# Editing a nanobody against a DUF7660 domain-containing protein

The starting design was a 123-residue nanobody modelled against a DUF7660 domain-containing protein from Burkholderiaceae, with all three of its CDR loops touching the target. All structures and binding outcomes described here were computational estimates, and none was measured.

Target sequence: MTIDRKRVAEIKTREDFVDFMADFVKSIRNGGAIENNTVDSYLEAMASWVEDMDGYYKNMGIANEVKLDTMNWRVLADIVVAATMYE

Starting nanobody sequence: QLQLQESGPGLVKPSETLSLTCTVSGGSIDNIVFLWSWIRQPPGKGLEWIGHINVYGKTNYNPSLENRVTISVDTSKNQFSLKLSSVTAADTAVYYCARVKYKSGGRYTLDYRGQGTLVTVSS

Modelled complex:
């Protein structure tokens, strides 16, 4: 299944985030596999990602595109998506 | 269930560009933890990593190939692709697309691979 949706990297506003979340939920319901599929495993993965994510952004050469000491909708969307799979 | 399928010409002439597309079904390509990767296996040899791309468009390439390789991603089509320019007979191989997961401790795990497609470089 192919879903035409806004890329996470393009999320800037509150409205962008809401639209992204609606599409992401639809993707999961239509059989998109996620690995952390219980509330507790998802929250654990979320915490682990948030702990590690500065290293990720540095390693990928995109640390200048995000400000991790100030919450923004793009970083929140990255967290939501990563928590489904991160271990 | 996630599936990866390679597509593209099986025969490419020397000096031309090899072009392959990987179509991902059963899951979204648009997730920051994944590195969408190309690997190949020349006849009678081991696997060789070509490179990967993440959802931000950031690429890493095998240094031995980097001057000839371009990997791109099209999230709207749930696809990523490989272009290898100026091919020779040495580029004949089975080409695989793969999903690699970035994990804690900076480790990487290949968790899904396509069936592979043979590309022959010949006149």
């Amino acid at each position: 299944m192919t879903i035409d949706r806004k890329r996470v990297a393009e999320i800037k506003t509150r409205e962008d985030f809401v639209d992204f979340m609606a599409d992401f939920v639809k993707s999961i319901r239509n059989g998109g596999a996620i690995e952390n599929n219980t509330v507790d495993s998802y929250l654990e993965a979320m915490a682990s990602w948030v702990e590690d994510m500065d290293g990720y952004y540095k390693n990928m050469g995109i640390a200048n595109e995000v400000k991790l000491d100030t919450m923004n909708w793009r970083v929140l969307a990255d967290i939501v998506v990563a928590a489904t799979m991160y271990e | 269930q996630l599936q990866l399928q390679e597509s593209g010409p099986g025969l490419v002439k020397p000096s031309e560009t090899l072009s392959l597309t990987c179509t991902v079904s059963g899951g979204s390509i648009d997730n920051i933890v994944f590195l969408w990767s190309w690997i190949r296996q020349p006849p009678g040899k081991g696997l060789e990593w070509i490179g990967h791309i993440n959802v931000y468009g950031k690429t890493n390439y095998n240094p031995s190939l980097e001057n000839r390789v371009t990997i791109s991603v099209d999230t709207s089509k749930n696809q990523f692709s490989l272009k290898l320019s100026s091919v020779t007979a040495a580029d004949t191989a089975v080409y695989y697309c793969a999903r690699v997961k970035y994990k804690s401790g900076g480790r990487y795990t290949l968790d899904y691979r396509g069936q592979g497609t043979l590309v022959t470089v010949s006149s």

Residues are numbered sequentially along each chain, without an antibody numbering scheme. In CDR1, binder Ile32 and Val33 lay against a largely helical, hydrophobic target surface that included Trp49, Tyr56, Ala82 and Met85. In CDR2, the binder's own Tyr56 hydrogen-bonded to target Asp78. In CDR3, binder Tyr102 rested on target Tyr56 and Met60, binder Lys101 formed salt bridges with target Glu35 and Glu87, and binder Lys103 also paired with Glu87.

## Round 1: Y102E

The CDR3 edit Y102E was predicted to be severely damaging. The tyrosine had covered target Tyr56 and Met60 and hydrogen-bonded to Asn59, whereas the glutamate variant could not be placed reliably. A charge probably suited this nonpolar patch poorly, and the starting design remained the current lead.

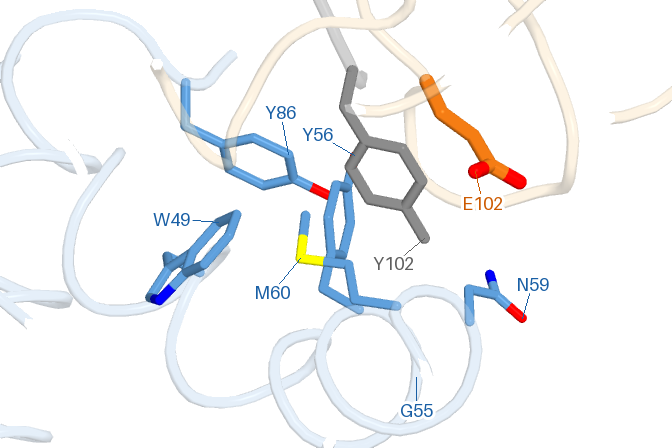
Y102E, with the old side chain in gray, the new in orange, and target residues including Tyr56, Asn59 and Met60 in blue. The close-ups each come from a single predicted structure, whose polar contacts are dashed; the text follows the consensus of the predictions, so the two can differ.

## Round 2: V33I

In CDR1, V33I was predicted to be neutral. Isoleucine touched the same target residues as valine, namely Trp49, Ala82, Met85 and Tyr86, and binder Asp30 gained a hydrogen bond to the backbone of target Val8. The extra carbon apparently fitted without benefit, so valine stayed.

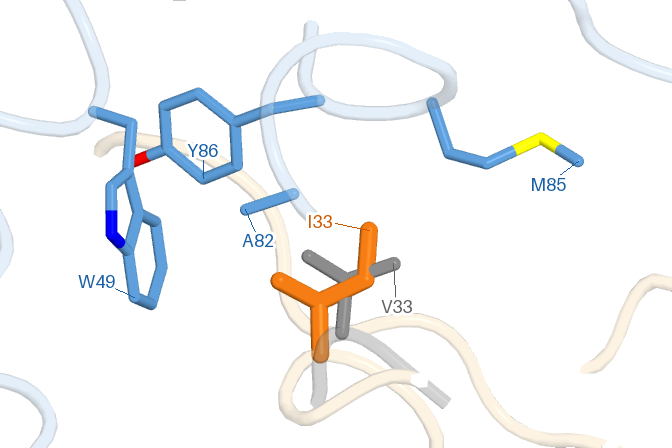
V33I beside target Trp49, Ala82, Met85 and Tyr86.

## Round 3: I32L

I32L was predicted to be beneficial and entered the current lead. Leucine preserved the contacts with target Trp49, Tyr56, Asp78 and Ala82, kept the backbone hydrogen bond to that tyrosine, and also reached Val81. Moving the side-chain branch outward may have improved the fit. Elsewhere, binder Tyr102 gained a hydrogen bond to the backbone of target Tyr56, while binder Tyr56 left target Ile62 and Arg74.

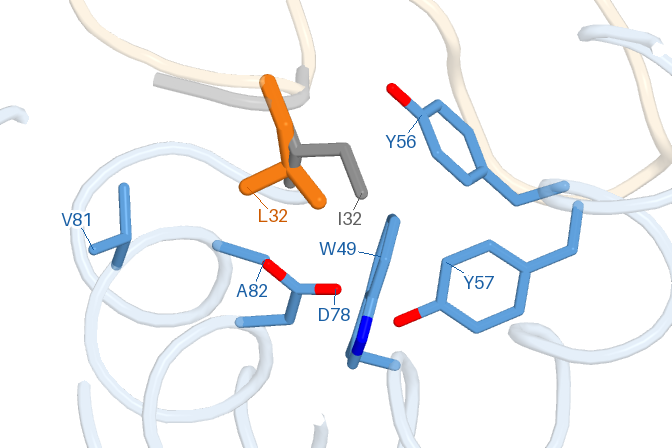
I32L among target Trp49, Tyr56, Asp78, Val81 and Ala82.

## Round 4: N31V

With N31V, the nanobody was predicted to bind worse than the current lead. Asparagine had touched target Val81 and Met85 and hydrogen-bonded to Thr84 and the Val81 backbone. Valine retained only Met85, seemingly too short to replace the polar contacts with new packing, and was discarded.

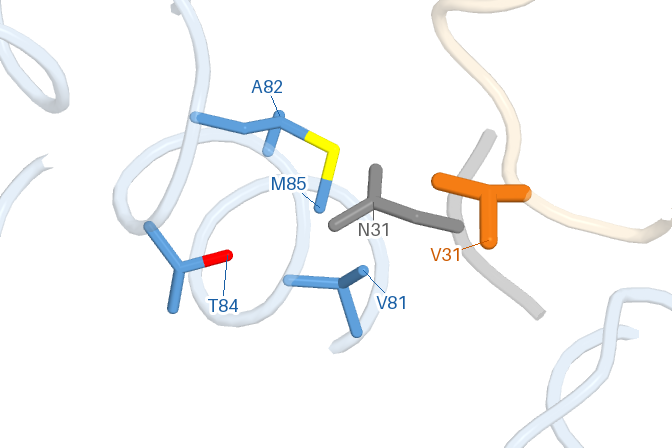
N31V near target Val81, Ala82, Thr84 and Met85.

## Round 5: V33H

V33H was computed to be highly unfavorable and was dropped. Valine had nestled against target Trp49, Ala82, Met85 and Tyr86, but histidine yielded no dependable model of the complex. Its polar ring was probably a poor match for this hydrophobic site.

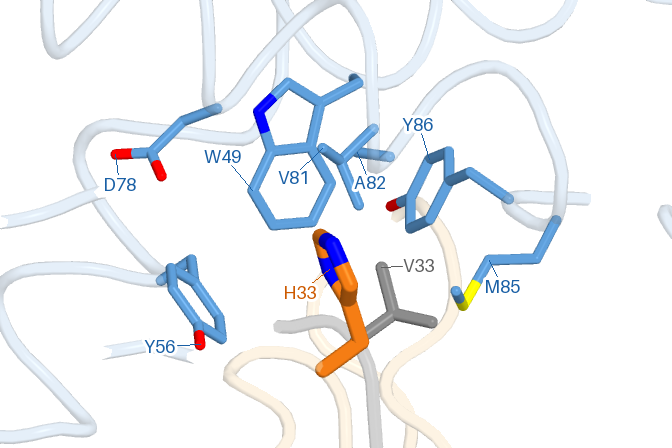
V33H with target Trp49, Ala82, Met85 and Tyr86.

## Round 6: Y102H

Y102H was predicted to be strongly deleterious. In the current lead, tyrosine spanned target Tyr56, Asn59, Met60 and Tyr86, while the histidine variant's position on the target was uncertain. An aromatic ring alone appeared insufficient when it was smaller and more polar, and tyrosine was retained.

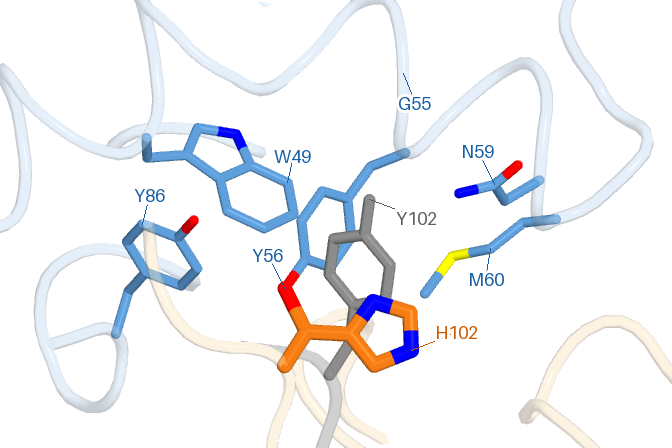
Y102H beside target Tyr56, Asn59, Met60 and Tyr86.

## Round 7: L32P

The L32P variant was predicted to bind worse and was set aside. Proline kept most of leucine's contacts but lost target Ala82, and neighboring binder Asn31 lost its hold on target Thr84 and Met85. Proline's constrained backbone may have shifted this part of CDR1.

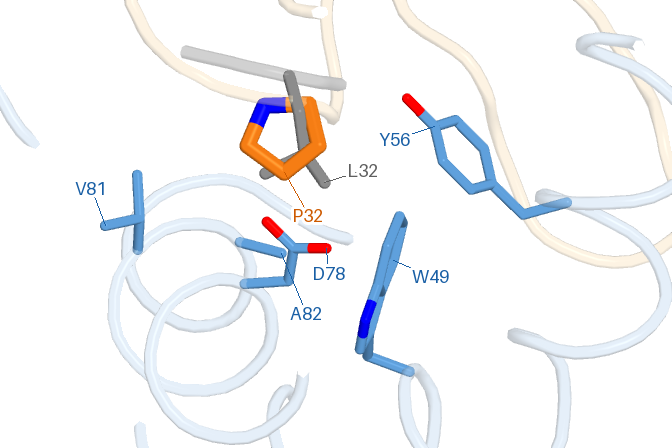
L32P among target Trp49, Tyr56, Asp78, Val81 and Ala82.

## Round 8: D30S

D30S was predicted to be advantageous and joined I32L in the current lead. At the edge of the CDR1 interface, aspartate had only grazed target Ile3 and Val81, and serine brushed these and Thr2. A salt bridge between binder Lys58 and target Glu65 disappeared. These contacts did not explain the gain, although shedding a negative charge near an acidic target might have helped.

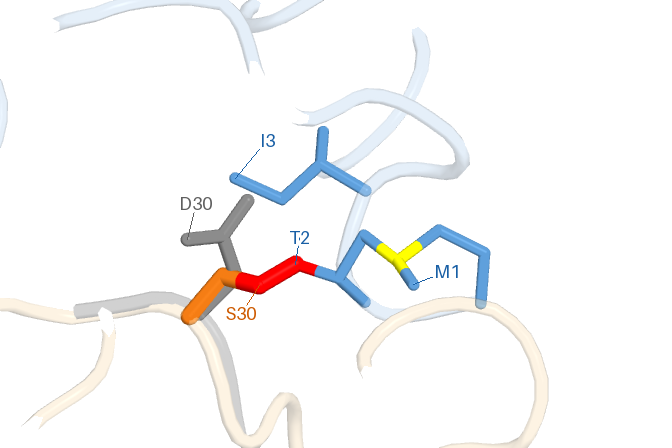
D30S near target Met1, Thr2 and Ile3.

## Round 9: Y56R

In CDR2, Y56R was predicted to be very harmful and was rejected. The binder's tyrosine had leaned on target Val8 and hydrogen-bonded to Asp78. Arginine could in principle pair with that aspartate, yet no trustworthy arrangement emerged, suggesting that charge could not replace the ring.

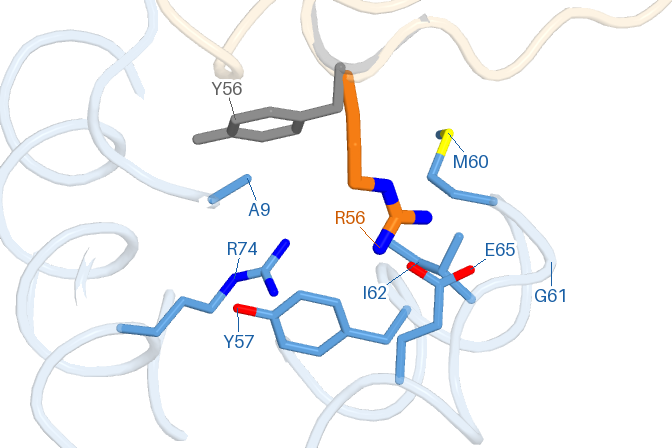
Y56R, laid onto the earlier design's pose, near target Ala9, Tyr57, Met60, Ile62, Glu65 and Arg74.

## Round 10: Y102L

Y102L was predicted to be tolerated, with no clear gain. Leucine touched only target Tyr56, giving up tyrosine's hydrogen bonds and its contacts with Asn59, Met60 and Tyr86. Hydrophobic bulk may therefore have mattered more than those bonds, though new hydrogen bonds from binder Ser30 and Asn54 to the target could have compensated. The current lead kept tyrosine.

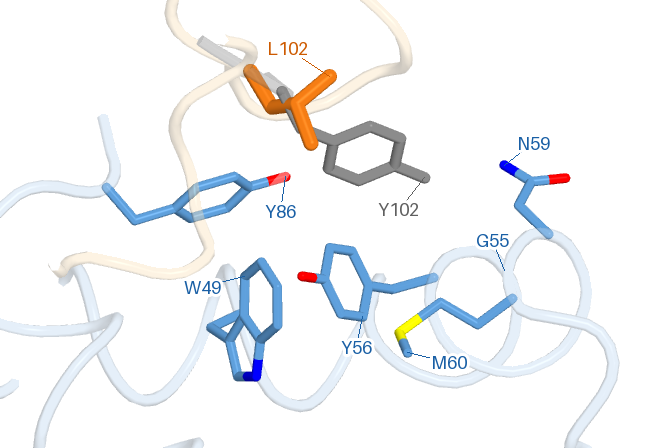
Y102L with target Tyr56, Asn59, Met60 and Tyr86.

## Round 11: Y102T

With Y102T, predicted binding was far worse, and the edit was abandoned. Threonine scarcely reached target Tyr56 and Tyr86, where tyrosine had packed closely, and binder Tyr108 lost target Met60. Together with the other substitutions here, this implied a need for a sizeable hydrophobic side chain.

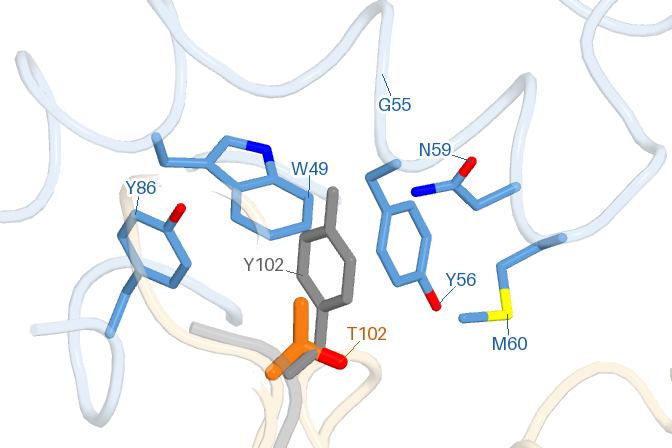
Y102T near target Tyr56, Asn59, Met60 and Tyr86.

## Round 12: Y56V

Y56V was computed to be strongly unfavorable. Valine gave up target Val8 and the hydrogen bond to Asp78 for a glancing contact with Arg5, while binder Leu35 and Tyr102 both lost target Met60. As with arginine, removing the aromatic ring seemed costly, and tyrosine stayed.

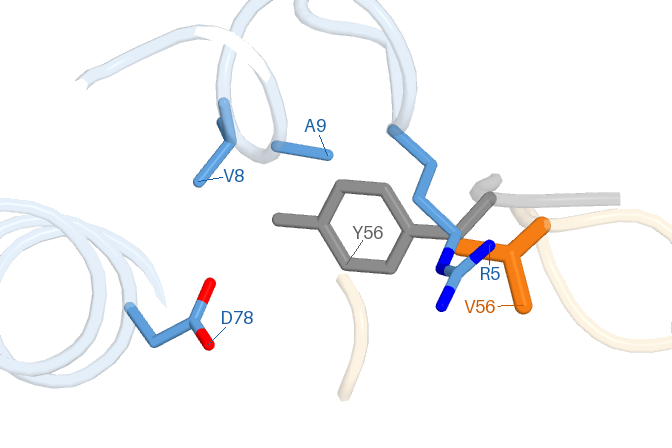
Y56V beside target Arg5, Val8, Ala9 and Asp78.

## Round 13: L32V

L32V was predicted to be highly deleterious and was not kept. Valine held leucine's other contacts but lost target Val81, and the salt bridge between binder Arg99 and target Glu35 also vanished. Isoleucine had likewise missed Val81, suggesting that side chains branched next to the backbone filled this site less well.

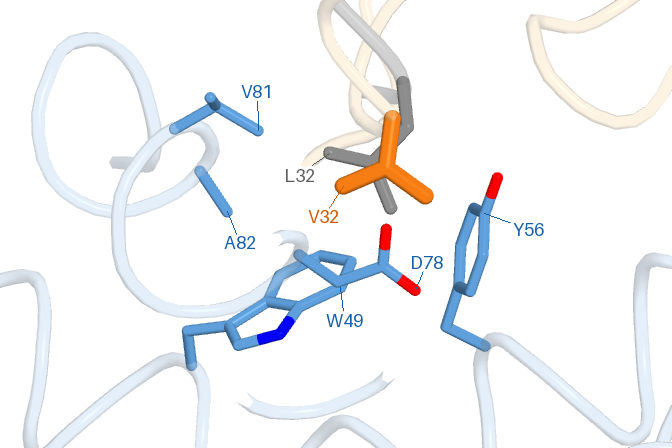
L32V among target Trp49, Tyr56, Asp78, Val81 and Ala82.

## Round 14: N31Y

N31Y was predicted to be harmful, leaving the current lead unchanged. Tyrosine touched target Phe24 as well as Val81 and Met85 but lacked asparagine's hydrogen bonds. In CDR3, binder Tyr102 lost target Met60, and binder Ser104 lost contacts with target Tyr86 and Glu87. Accommodating the rigid ring may have disturbed the wider interface.

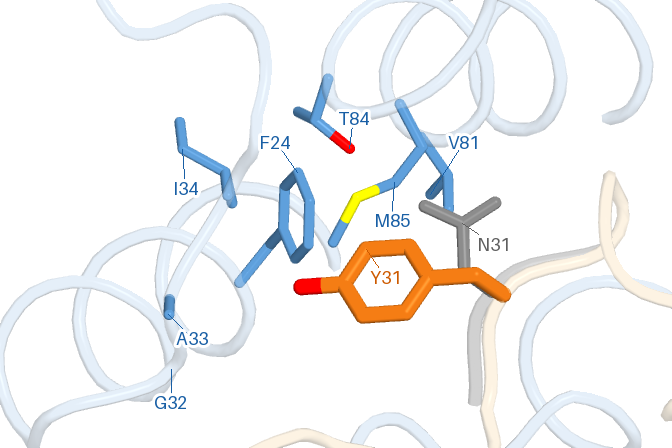
N31Y near target Phe24, Val81, Thr84 and Met85.

## Round 15: L32K

The L32K variant was predicted to bind much worse and was discarded. Leucine had sat among target Trp49, Tyr56, Val81 and Ala82, whereas lysine gave no reliable binding geometry. Burying a charge there probably cost more than nearby target Asp78 could repay.

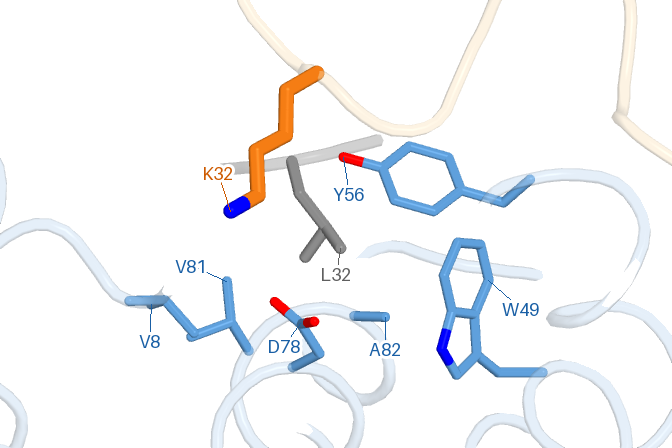
L32K with target Trp49, Tyr56, Asp78, Val81 and Ala82.

## Round 16: L32Y

L32Y was predicted to be severely damaging. The variant could not be positioned with confidence, so its contacts were unknown. The space leucine occupied between target Trp49, Tyr56 and Val81 was plausibly too tight for a phenol ring, and leucine remained.

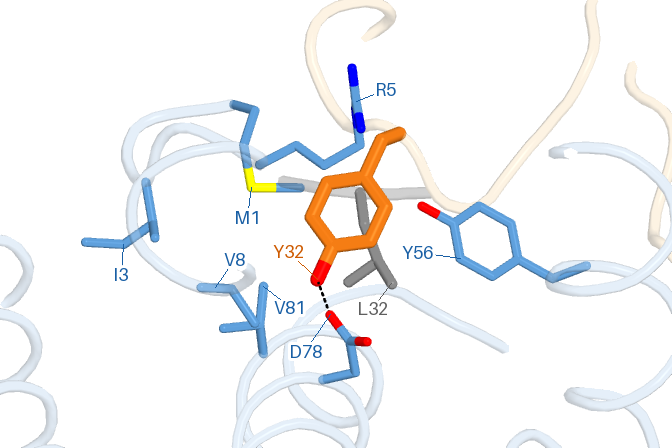
L32Y near target Ile3, Arg5, Val8, Tyr56, Asp78 and Val81.

## Round 17: V33P

V33P was computed to be very unfavorable and went no further. Valine had contacted target Trp49, Ala82 and Tyr86, but proline produced no convincing complex. Because the two are similar in size, backbone restriction or the loss of the amide hydrogen was a likelier cause than bulk.

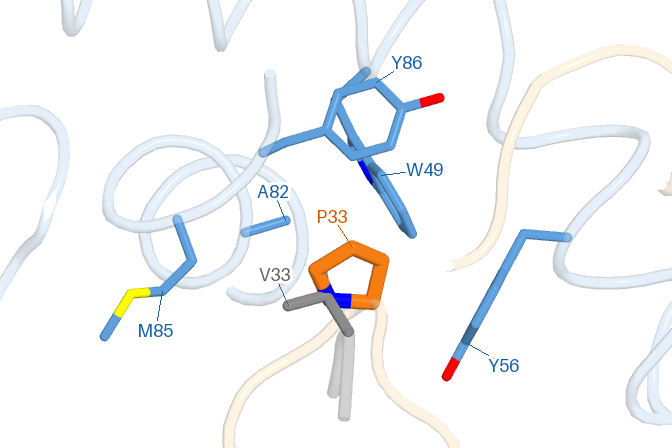
V33P beside target Trp49, Tyr56, Ala82, Met85 and Tyr86.

## Round 18: N31M

N31M was predicted to be helpful and was added to the current lead. Methionine surrendered the hydrogen bonds to target Thr84 and Val81 but lay across Val81, Met85 and, newly, Ala82. Its flexible, nonpolar chain may have followed the helix better than valine or tyrosine. CDR2 contacts also changed: binder Asn54 engaged target Met60, and binder Tyr56 exchanged target Val8 and Asp78 for a hydrogen bond to target Tyr56.

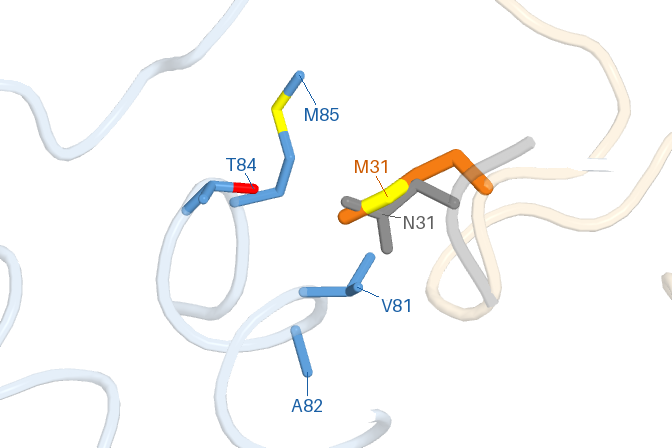
N31M near target Val81, Ala82, Thr84 and Met85.

## Round 19: V33Y

V33Y was predicted to be strongly deleterious and was rejected. Tyrosine kept target Trp49 and Ala82, lost Tyr86, reached Tyr56, Val81 and Met85, and hydrogen-bonded to Asp78. However, binder Met31 lost target Val81 and Met85, and binder Leu32 lost target Trp49. The large ring apparently made its contacts by displacing its neighbors.

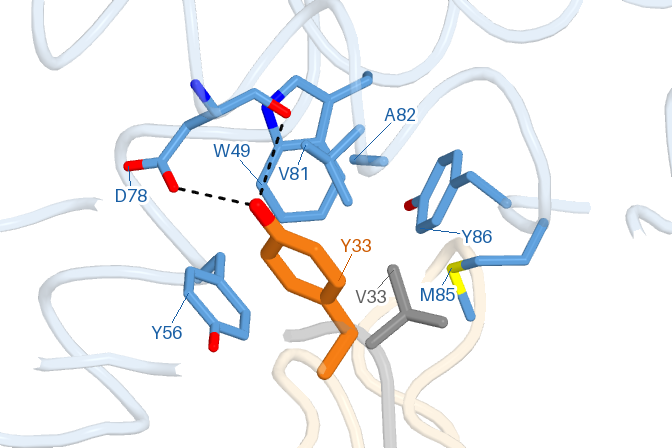
V33Y among target Trp49, Tyr56, Asp78, Val81, Ala82 and Met85.

## The design carrying D30S, N31M and I32L

The best design overall combined D30S, N31M and I32L, all in CDR1. It was predicted to bind far better than the starting nanobody, and its interface was modelled with confidence.

Final nanobody sequence: QLQLQESGPGLVKPSETLSLTCTVSGGSISMLVFLWSWIRQPPGKGLEWIGHINVYGKTNYNPSLENRVTISVDTSKNQFSLKLSSVTAADTAVYYCARVKYKSGGRYTLDYRGQGTLVTVSS

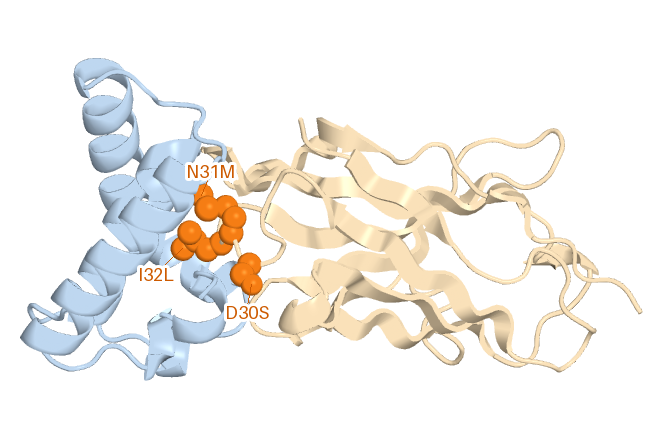
The final complex, with the target in pale blue, the binder in pale orange, and side chains that differ from the start as orange spheres.

## What the target wanted from a binder

The predictions favored a closely fitted, nonpolar CDR1 against target Trp49, Tyr56, Val81, Ala82 and Met85. On the binder, this meant flexible methionine at position 31, leucine at 32 and valine or isoleucine at 33, with serine preferred to aspartate at 30. Around target Tyr56 and Met60, they favored tyrosine at binder position 56 and a sizeable hydrophobic residue, tyrosine or leucine, at 102. Binder Lys101 and Lys103 retained their salt bridges to the target's glutamates, although no edit tested their importance.

The predictions disfavored the charged residues tried at binder positions 32, 56 and 102, proline or aromatic rings at 32 and 33, valine at 31, 32 and 56, tyrosine at 31, and smaller polar residues at 102. Extra contacts were no guarantee of better predicted binding, particularly when a bulky side chain gained them at the expense of the surrounding interface.